Designing a minibinder for a Mesorhizobium YbjP/YqhG family protein

The target is a YbjP/YqhG family protein from Mesorhizobium.

Target sequence: MKTLSGPLLALAALLSQPAWAGPAADAVGYFYAEGIGMEADESSRDRFTGPARAYLDASDRAFDEREEICLDFGLAVDGQDFDPTEIASTLELDEAANDGAAIVVARFTNFGQPREIEWTLVEENGAWKVADIANEAAGWRVSQFVCE

Starting binder: MLTEEEERIYREFKLFVEYIRKRVSGYLVRLAERAEEVLEGLEEAESEEERRYYMRKIKRLHRAFRRRFGPEIEELALR

Here is the predicted structure of the unmutated complex.
């Protein structure tokens, strides 16, 4: 009876471990997978609350009523364009949640450029909703944006 | 009826929106989709009042897009 090498089996098991993301991280992960760019779409507005929702609503009104562009880049990727395969293969989500509030940090590369996006979420009616988004290294935070 | 300048603005903006759609840009595609609704509104307008309404929106959006994405629009206009 031959036995397989224990180190090889252990290494294979470590390489096959599932990626873990909490419920707040899952809400953020949407915007890096099937929901890339959806922060701009009204159909996803119920995923937002607080200052992030207020800004996105104001941005929609600016476009529709005044023909003005407030938000001109994707918040999740910090860019106007993206490589979904590169993002999917490099994405790491770190969640810190406490009593219905959470910070999720998304780290990835897009077109070879490293990105670190901080997501602030709150739990409302059993769903985690995005209240703020920031790229501190780039110097922006949605709660500080102004759109008239 | 559109003036010659209005026809030029309409054509430039339409070409830019088509350019964005062919390049498949994440967030920009969303803006292009919303702009297409306005372009369709002008193309489907049945009255001079509707035509004026949509042409005003197109003039403003053209200016806003030029400010944000000017090099691309200027290149198309020179063709």
């Amino acid at each position: 009876m031959k036995t397989l090498s224990g180190p090889l089996l252990a290494l294979a098991a470590l390489l096959s471990q599932p990626a873990w993301a909490g419920p707040a991280a899952d809400a953020v992960g949407y915007f890096y997978a099937e929901g890339i760019g959806m922060e701009a779409d009204e159909s996803s507005r119920d995923r937002f609350t607080g200052p992030a929702r207020a800004y996105l609503d104001a941005s929609d009104r600016a476009f529709d009523e005044r023909e003005e562009i407030c938000l001109d880049f994707g918040l999740a990727v910090d860019g106007q364009d993206f490589d979904p395969t590169e993002i999917a293969s490099t994405l790491e989500l770190d969640e810190a949640a406490n009593d219905g509030a959470a910070i999720v940090v998304a780290r990835f590369t897009n077109f070879g450029q490293p990105r670190e996006i901080e997501w602030t979420l709150v739990e409302e009616n059993g769903a985690w909703k995005v209240a703020d988004i920031a790229n501190e290294a780039a110097g922006w935070r949605v709660s500080q944006f102004v759109c008239e | 009826m559109l003036t010659e300048e209005e026809e030029r603005i309409y054509r430039e903006f339409k070409l830019f929106v088509e350019y964005i759609r062919k390049r498949v840009s994440g967030y920009l595609v969303r803006l292009a989709e919303r702009a297409e609704e306005v372009l369709e509104g002008l193309e489907e307008a049945e009255s001079e009042e509707e035509r004026r309404y949509y042409m005003r929106k197109i003039k403003r959006l053209h200016r806003a897009f030029r400010r944000r994405f000017g090099p691309e629009i200027e290149e198309l206009a020179l063709r």

Every structure and binding effect here is a computed estimate, plausible perhaps, but never measured.

1. Benchmarked against the starting design, the Leu31Ile and Arg60Leu mutant ranks far lower for predicted binding. Leu31, on the binder's second helix, rests against target Phe63, while Arg60, on its third, forms a salt bridge with target Glu67. Leucine cannot supply that charge, and isoleucine branches closer to the backbone. Either could matter, as the model no longer places the binder reliably.

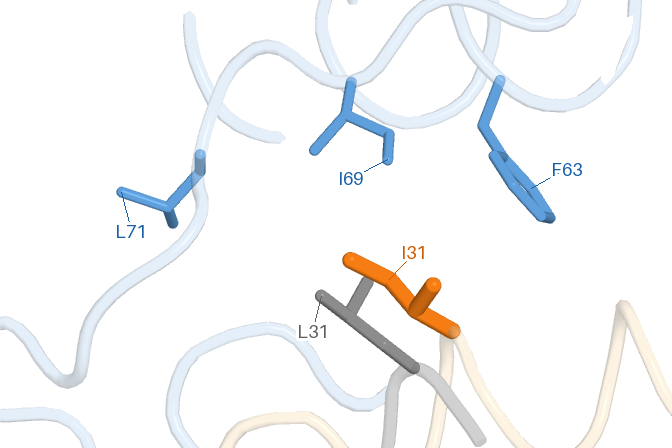
Leu31Ile beside target Phe63, Ile69 and Leu71, with the old side chain gray, the new one orange and target residues blue. In every panel, a dashed line is a polar contact in that particular model; the text goes by what most predictions agree on, which may be fewer bonds.

2. With Gly26Lys and Arg60Glu, predicted binding suffers badly, and no dependable arrangement emerges. Gly26, in a binder loop, only grazes target Gln80 and Phe82, and lysine adds considerable bulk there. Glu60 probably turns the attraction to target Glu67 into repulsion.

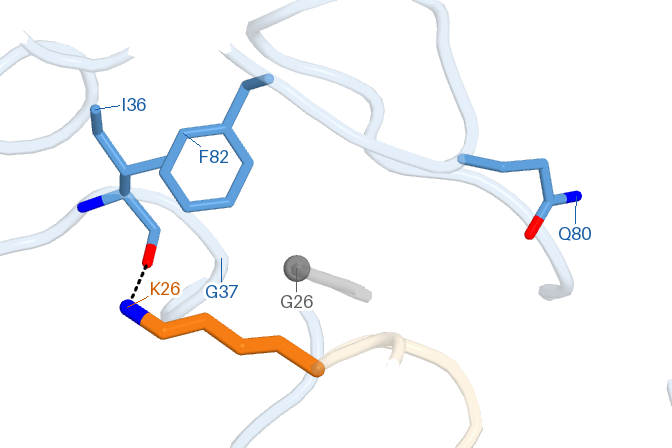
Gly26Lys with target Ile36, Gly37, Gln80 and Phe82.

3. Once Leu28Met and Leu31Phe are introduced, the modelled interaction weakens sharply. These second-helix leucines lie against target Gln80 and Phe63, respectively. Both replacements are hydrophobic, yet the docking becomes uncertain, so shape may matter as much as greasiness.

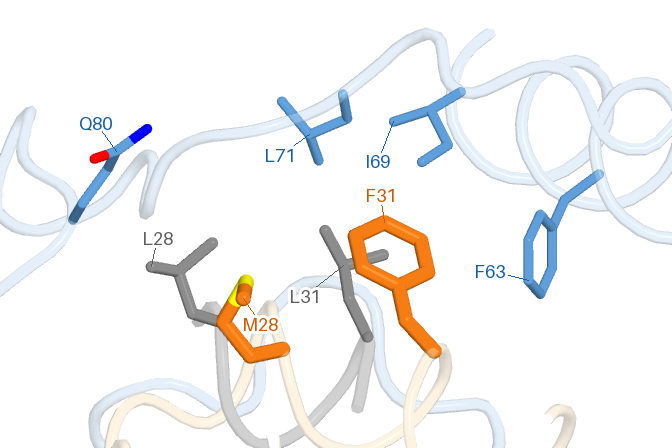
Leu31Phe and Leu28Met with target Phe63, Ile69, Leu71 and Gln80.

4. Carrying Ala35Val and Leu61Met, the predicted complex appears less stable than the working design. Val35, on the second helix, reaches target Phe63 better than alanine, and Met61, on the third, keeps leucine's contacts with target Phe63 and Glu67. However, binder Leu28 leaves target Gln80 and binder Arg30 leaves target Ala40. Extra bulk here may unseat other parts of the interface.

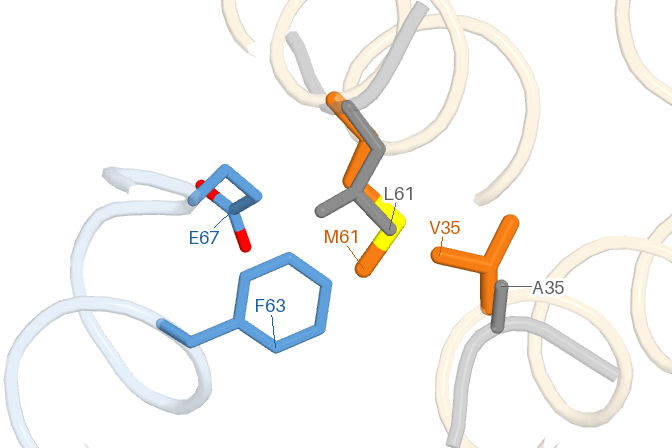
Leu61Met and Ala35Val with target Phe63 and Glu67.

5. Under Arg30Lys and Leu31Ile, predicted affinity goes down. Lys30 keeps arginine's contact with target Ala40, adding a hydrogen bond to its backbone and a salt bridge to target Asp60, but approaches the target's positive Arg45. Ile31 only skims target Phe63, and binder Tyr27 loses its hydrogen bond to the backbone of target Leu71. Poorer packing and repulsion may outweigh the gains.

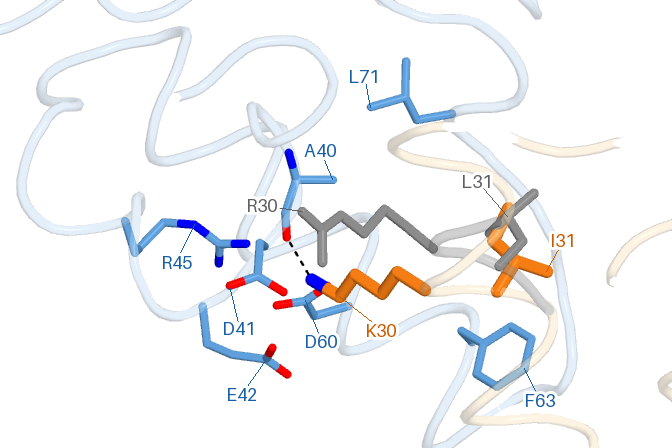
Arg30Lys and Leu31Ile with target Ala40, Arg45, Asp60, Phe63 and nearby residues.

6. Following Leu61Lys and Phe69Tyr, predicted binding is greatly reduced, leaving the binder's position unresolved. Lysine puts a charge where leucine covers target Phe63, probably a costly exchange despite target Glu67 nearby. Binder Phe69, on the third helix, hardly reaches target Gln80, and the added hydroxyl's role is unclear.

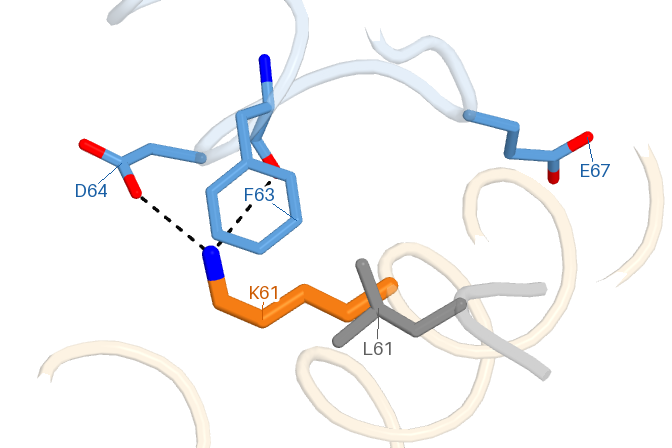
Leu61Lys with target Phe63, Asp64 and Glu67.

7. Against the working design, the Gly26Lys and Lys57Phe mutant ranks far lower for predicted binding, with no trustworthy placement. Lys57, on the third helix, hydrogen-bonds to the backbone of target Asp64 and pairs with target Glu67. Phenylalanine's ring can do neither. Lys26 also appears in mutant 2, so it may share responsibility.

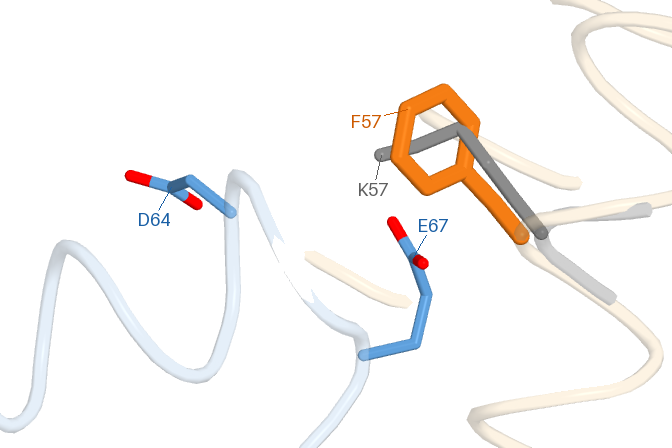
Lys57Phe, laid onto the earlier design's pose, with target Asp64 and Glu67.

8. With Gly26Ala and Arg34Gln, predicted binding suffers. Ala26 gains contact with target Gly37 and Met38, including a backbone hydrogen bond to Gly37. On the second helix, neutral Gln34 still touches target Phe63 and hydrogen-bonds to target Asp60, but gives up arginine's salt bridges to target Asp60 and Asp64. That loss plausibly dominates, even though binder Arg30 now pairs with target Asp60.

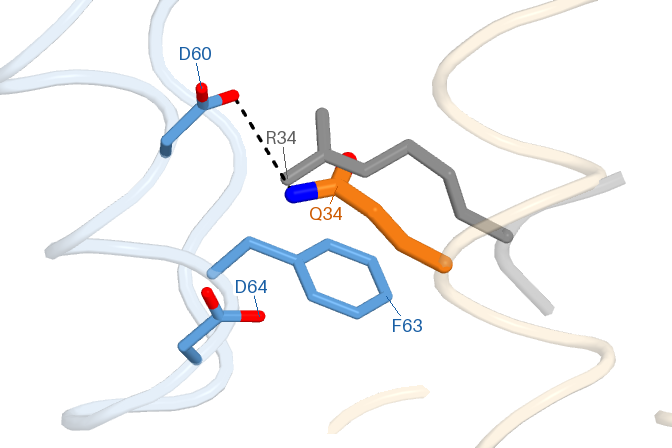
Arg34Gln with target Asp60, Phe63 and Asp64.

9. Once Ser25Gln and Arg68Lys are introduced, the modelled interaction strengthens. In the binder loop, serine only brushes target Gln80 and Asp81, whereas the longer glutamine lies against target Phe82 and hydrogen-bonds to its backbone. Lys68, on the third helix, loses arginine's hydrogen bond to target Ile69 but still touches it and pairs with target Asp72, which binder Phe69 now contacts too. The loop's new foothold may explain the gain, and both substitutions enter the working design.

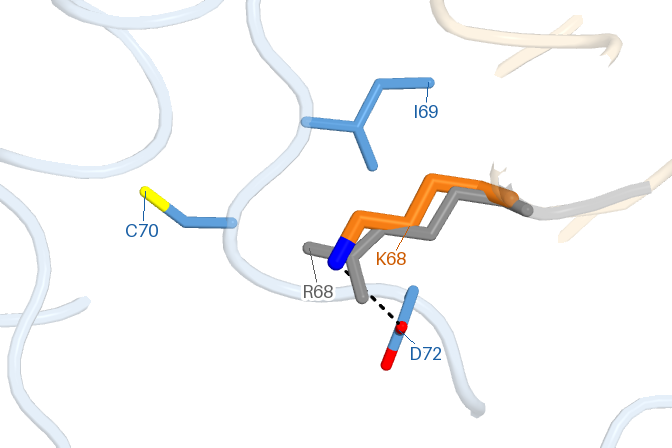
Arg68Lys with target Ile69, Cys70 and Asp72.

10. Carrying Ala35Pro and Lys57Arg, the predicted complex appears far less stable than the working design, and its geometry is uncertain. Arginine preserves the charge facing target Glu67. Proline, however, lacks a backbone NH and may distort the second helix near target Phe63, which Ala35 lightly touches.

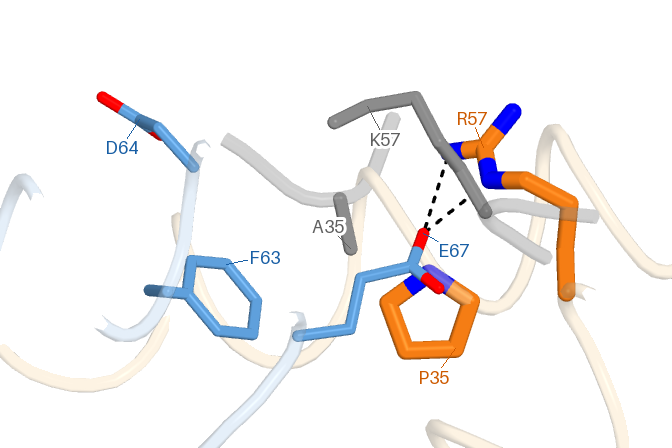
Lys57Arg and Ala35Pro with target Phe63, Asp64 and Glu67.

11. Under Lys57Arg and Phe65Leu, predicted affinity goes down steeply. Arg57 retains lysine's contacts and adds a hydrogen bond to the backbone of target Phe63. On the third helix, Phe65 covers target Phe63 and Ile69, while the smaller leucine scarcely reaches Ile69. Lost hydrophobic contact is the likelier cause, although Arg57 is never tested alone.

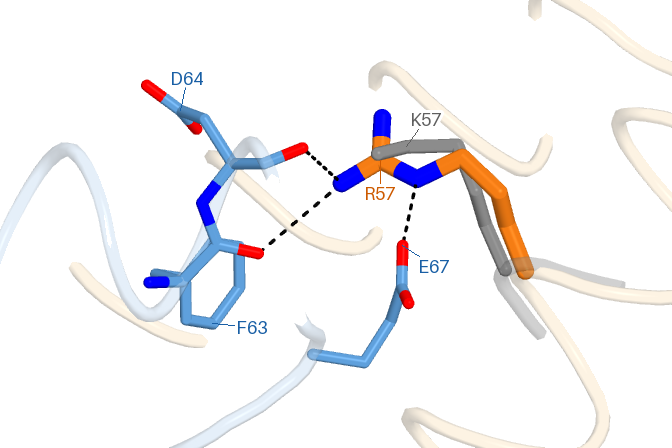
Lys57Arg with target Phe63, Asp64 and Glu67.

12. Following Tyr27Val and Arg30Tyr, predicted binding is enhanced. Val27 gives up tyrosine's contact with target Asp72 and its hydrogen bond to target Leu71, but stays against target Ala40, Leu71, Phe73 and Gly74 and gains Gly37 and Glu39. Tyr30 extends arginine's contact with target Gly37 and Met38 to Ala40 and Asp41. Moving the ring one turn along the second helix may fit this surface better, and both substitutions are kept.

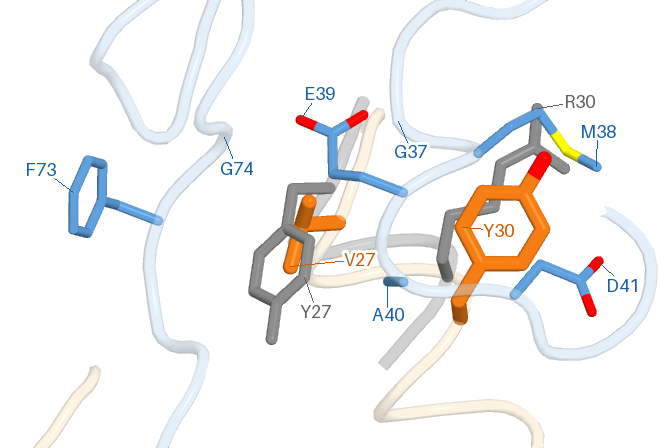
Tyr27Val and Arg30Tyr with target Gly37 through Asp41, Phe73 and Gly74.

13. Benchmarked against the working design, the Glu40Arg and Arg79Leu mutant ranks about equally for predicted binding. Neither the second-helix site nor the binder's tail touches the target consistently, before or after. Binder Leu31 gains contact with target Ile69 to no evident benefit, and the pair is not retained.

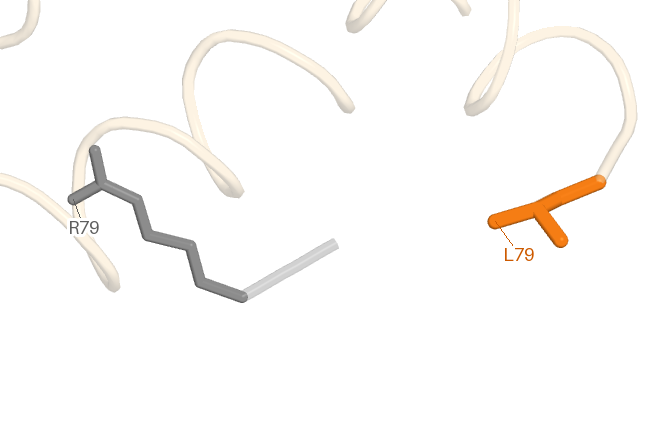
Arg79Leu, with the old binder laid onto the new pose and no target residue close enough to draw.

14. With Val24Gly and Lys68Asn, predicted binding improves, and both are carried forward. The contacts do not explain this. Loop position 24 has no lasting target contact either way, Asn68 keeps target Ile69 but loses the salt bridge to target Asp72, and binder Gln25 loses a hydrogen bond to target Asp81. Glycine might let the loop settle more comfortably.

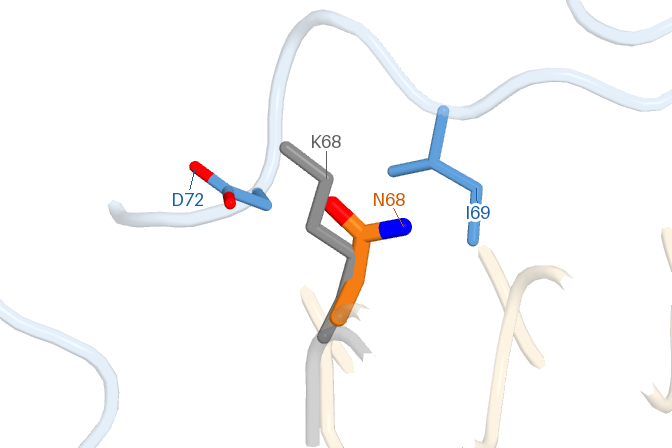
Lys68Asn with target Ile69 and Asp72.

15. Once Gln25Val and Arg34Met are introduced, the modelled interaction weakens drastically, and no convincing placement remains. Valine's side chain cannot make glutamine's hydrogen bond to the backbone of target Phe82, and methionine cannot pair with target Asp60 and Asp64. Removing polar anchors from separate sites probably costs too much.

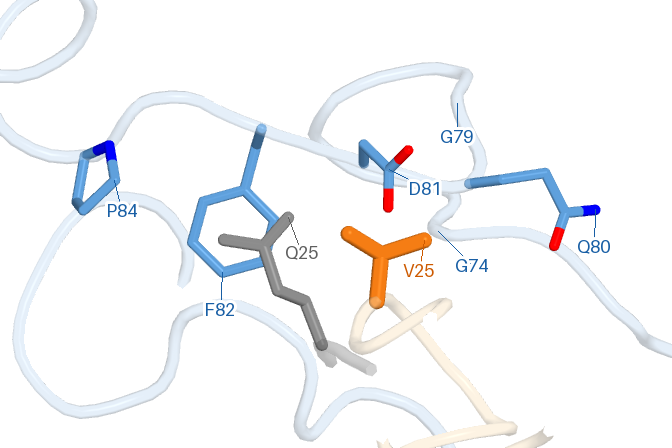
Gln25Val with target Gln80, Asp81, Phe82 and nearby residues.

16. Carrying Asn68Lys and Glu72Lys, the predicted complex appears more stable than the working design. Lys68 restores the salt bridge to target Asp72. One turn along the third helix, Lys72 trades glutamate's contact with target Gln80 for a salt bridge to target Asp81. Positive charge seems to suit these acidic loops, and both substitutions are adopted.

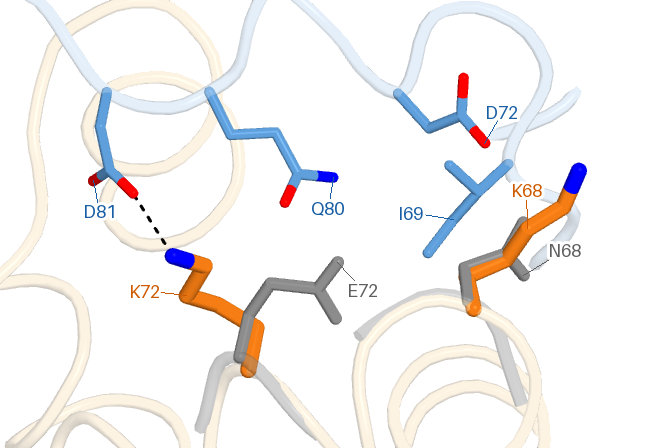
Asn68Lys and Glu72Lys with target Ile69, Asp72, Gln80 and Asp81.

17. Under Thr3Ser and Ala64Ser, predicted affinity holds roughly steady, so the working design stands. Position 3, near the binder's N-terminus, has no regular target contact. Ser64, on the third helix, keeps alanine's contact with target Ile69 and adds a hydrogen bond to the backbone of target Glu67, perhaps merely repaying the cost of taking its hydroxyl out of water.

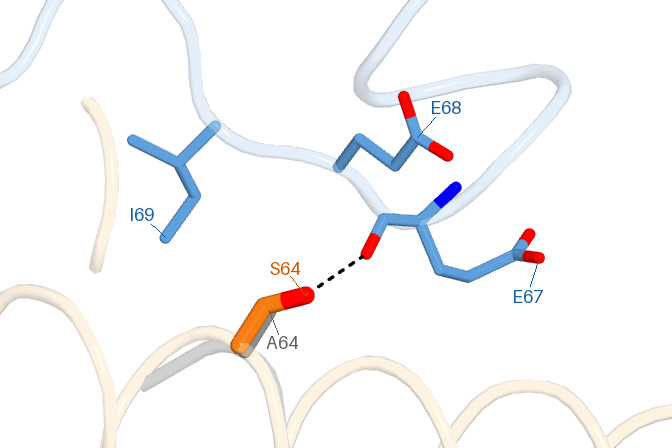
Ala64Ser with target Glu67, Glu68 and Ile69.

18. Following Gln25Met and Leu61His, predicted binding is greatly reduced. Met25 leaves target Phe82 and its backbone hydrogen bond for target Gln80, while the more polar His61 keeps target Phe63 but loses Glu67. The binder shifts, pulling its Val27 off target Glu39 and Ala40 and its Leu28 off target Gln80. New contacts, including a salt bridge from binder Arg63 to target Glu67, apparently cannot compensate.

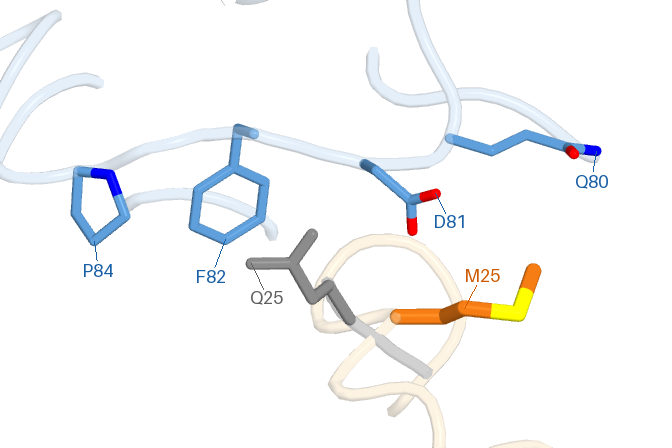
Gln25Met with target Gln80, Asp81, Phe82 and Pro84.

19. Against the working design, the Leu15Arg and Arg23His mutant ranks about equally for predicted binding. Both sites lie on the first helix, where neither old nor new side chains hold onto the target, which probably explains the indifference. Neither is kept.

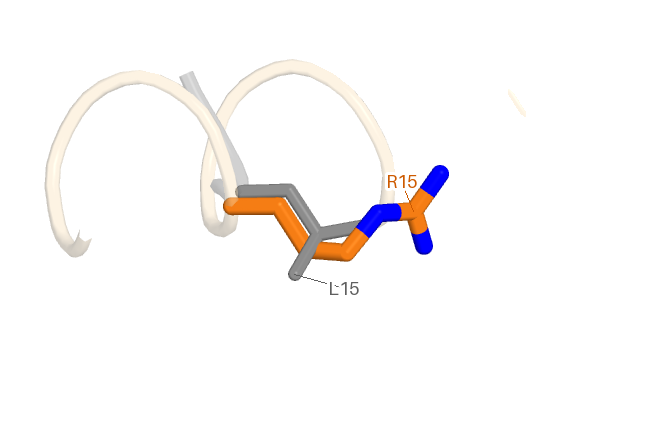
Leu15Arg, with no target residue close enough to draw.

The best design is therefore mutant 16, predicted to bind far better than the start. It carries Val24Gly, Ser25Gln, Tyr27Val, Arg30Tyr, Arg68Lys and Glu72Lys.

Final binder: MLTEEEERIYREFKLFVEYIRKRGQGVLVYLAERAEEVLEGLEEAESEEERRYYMRKIKRLHRAFRRKFGPKIEELALR

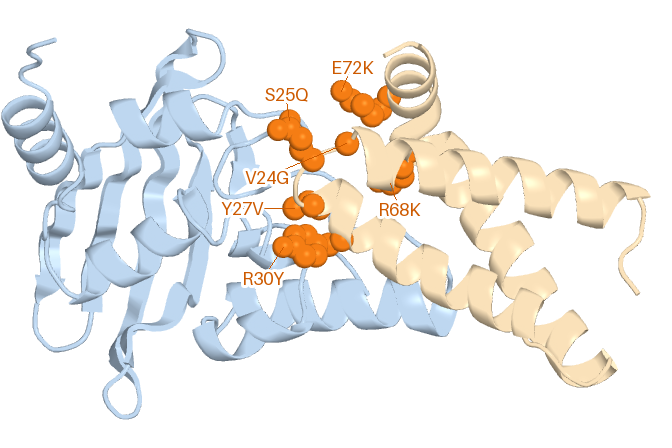
The whole final complex, with the target pale blue, the binder pale orange and side chains that differ from the start as orange spheres.

The predictions favor a hydrophobic center bordered by positive charge, though paired substitutions leave individual contributions uncertain. Binder Leu31, Leu61 and Phe65 cover target Phe63, while binder Ala64, Phe65 and Phe69 meet target Ile69. Compact Val27 and aromatic Tyr30 on the binder suit the target surface around Gly37 and Ala40. Binder Leu28 rests on target Gln80, and binder Gln25 offers a hydrogen bond to the backbone of target Phe82.

Around that center, the favored binder presents Arg34 to target Asp60 and Asp64, Lys57 and Arg60 to target Glu67, Lys68 to target Asp72, and Lys72 to target Asp81. The predictions argue against removing the positive charge at binder positions 34, 57 or 60, reshaping Leu31 or Leu61, shrinking Phe65, placing lysine at 26 or proline at 35, and replacing Gln25 with a hydrophobic side chain.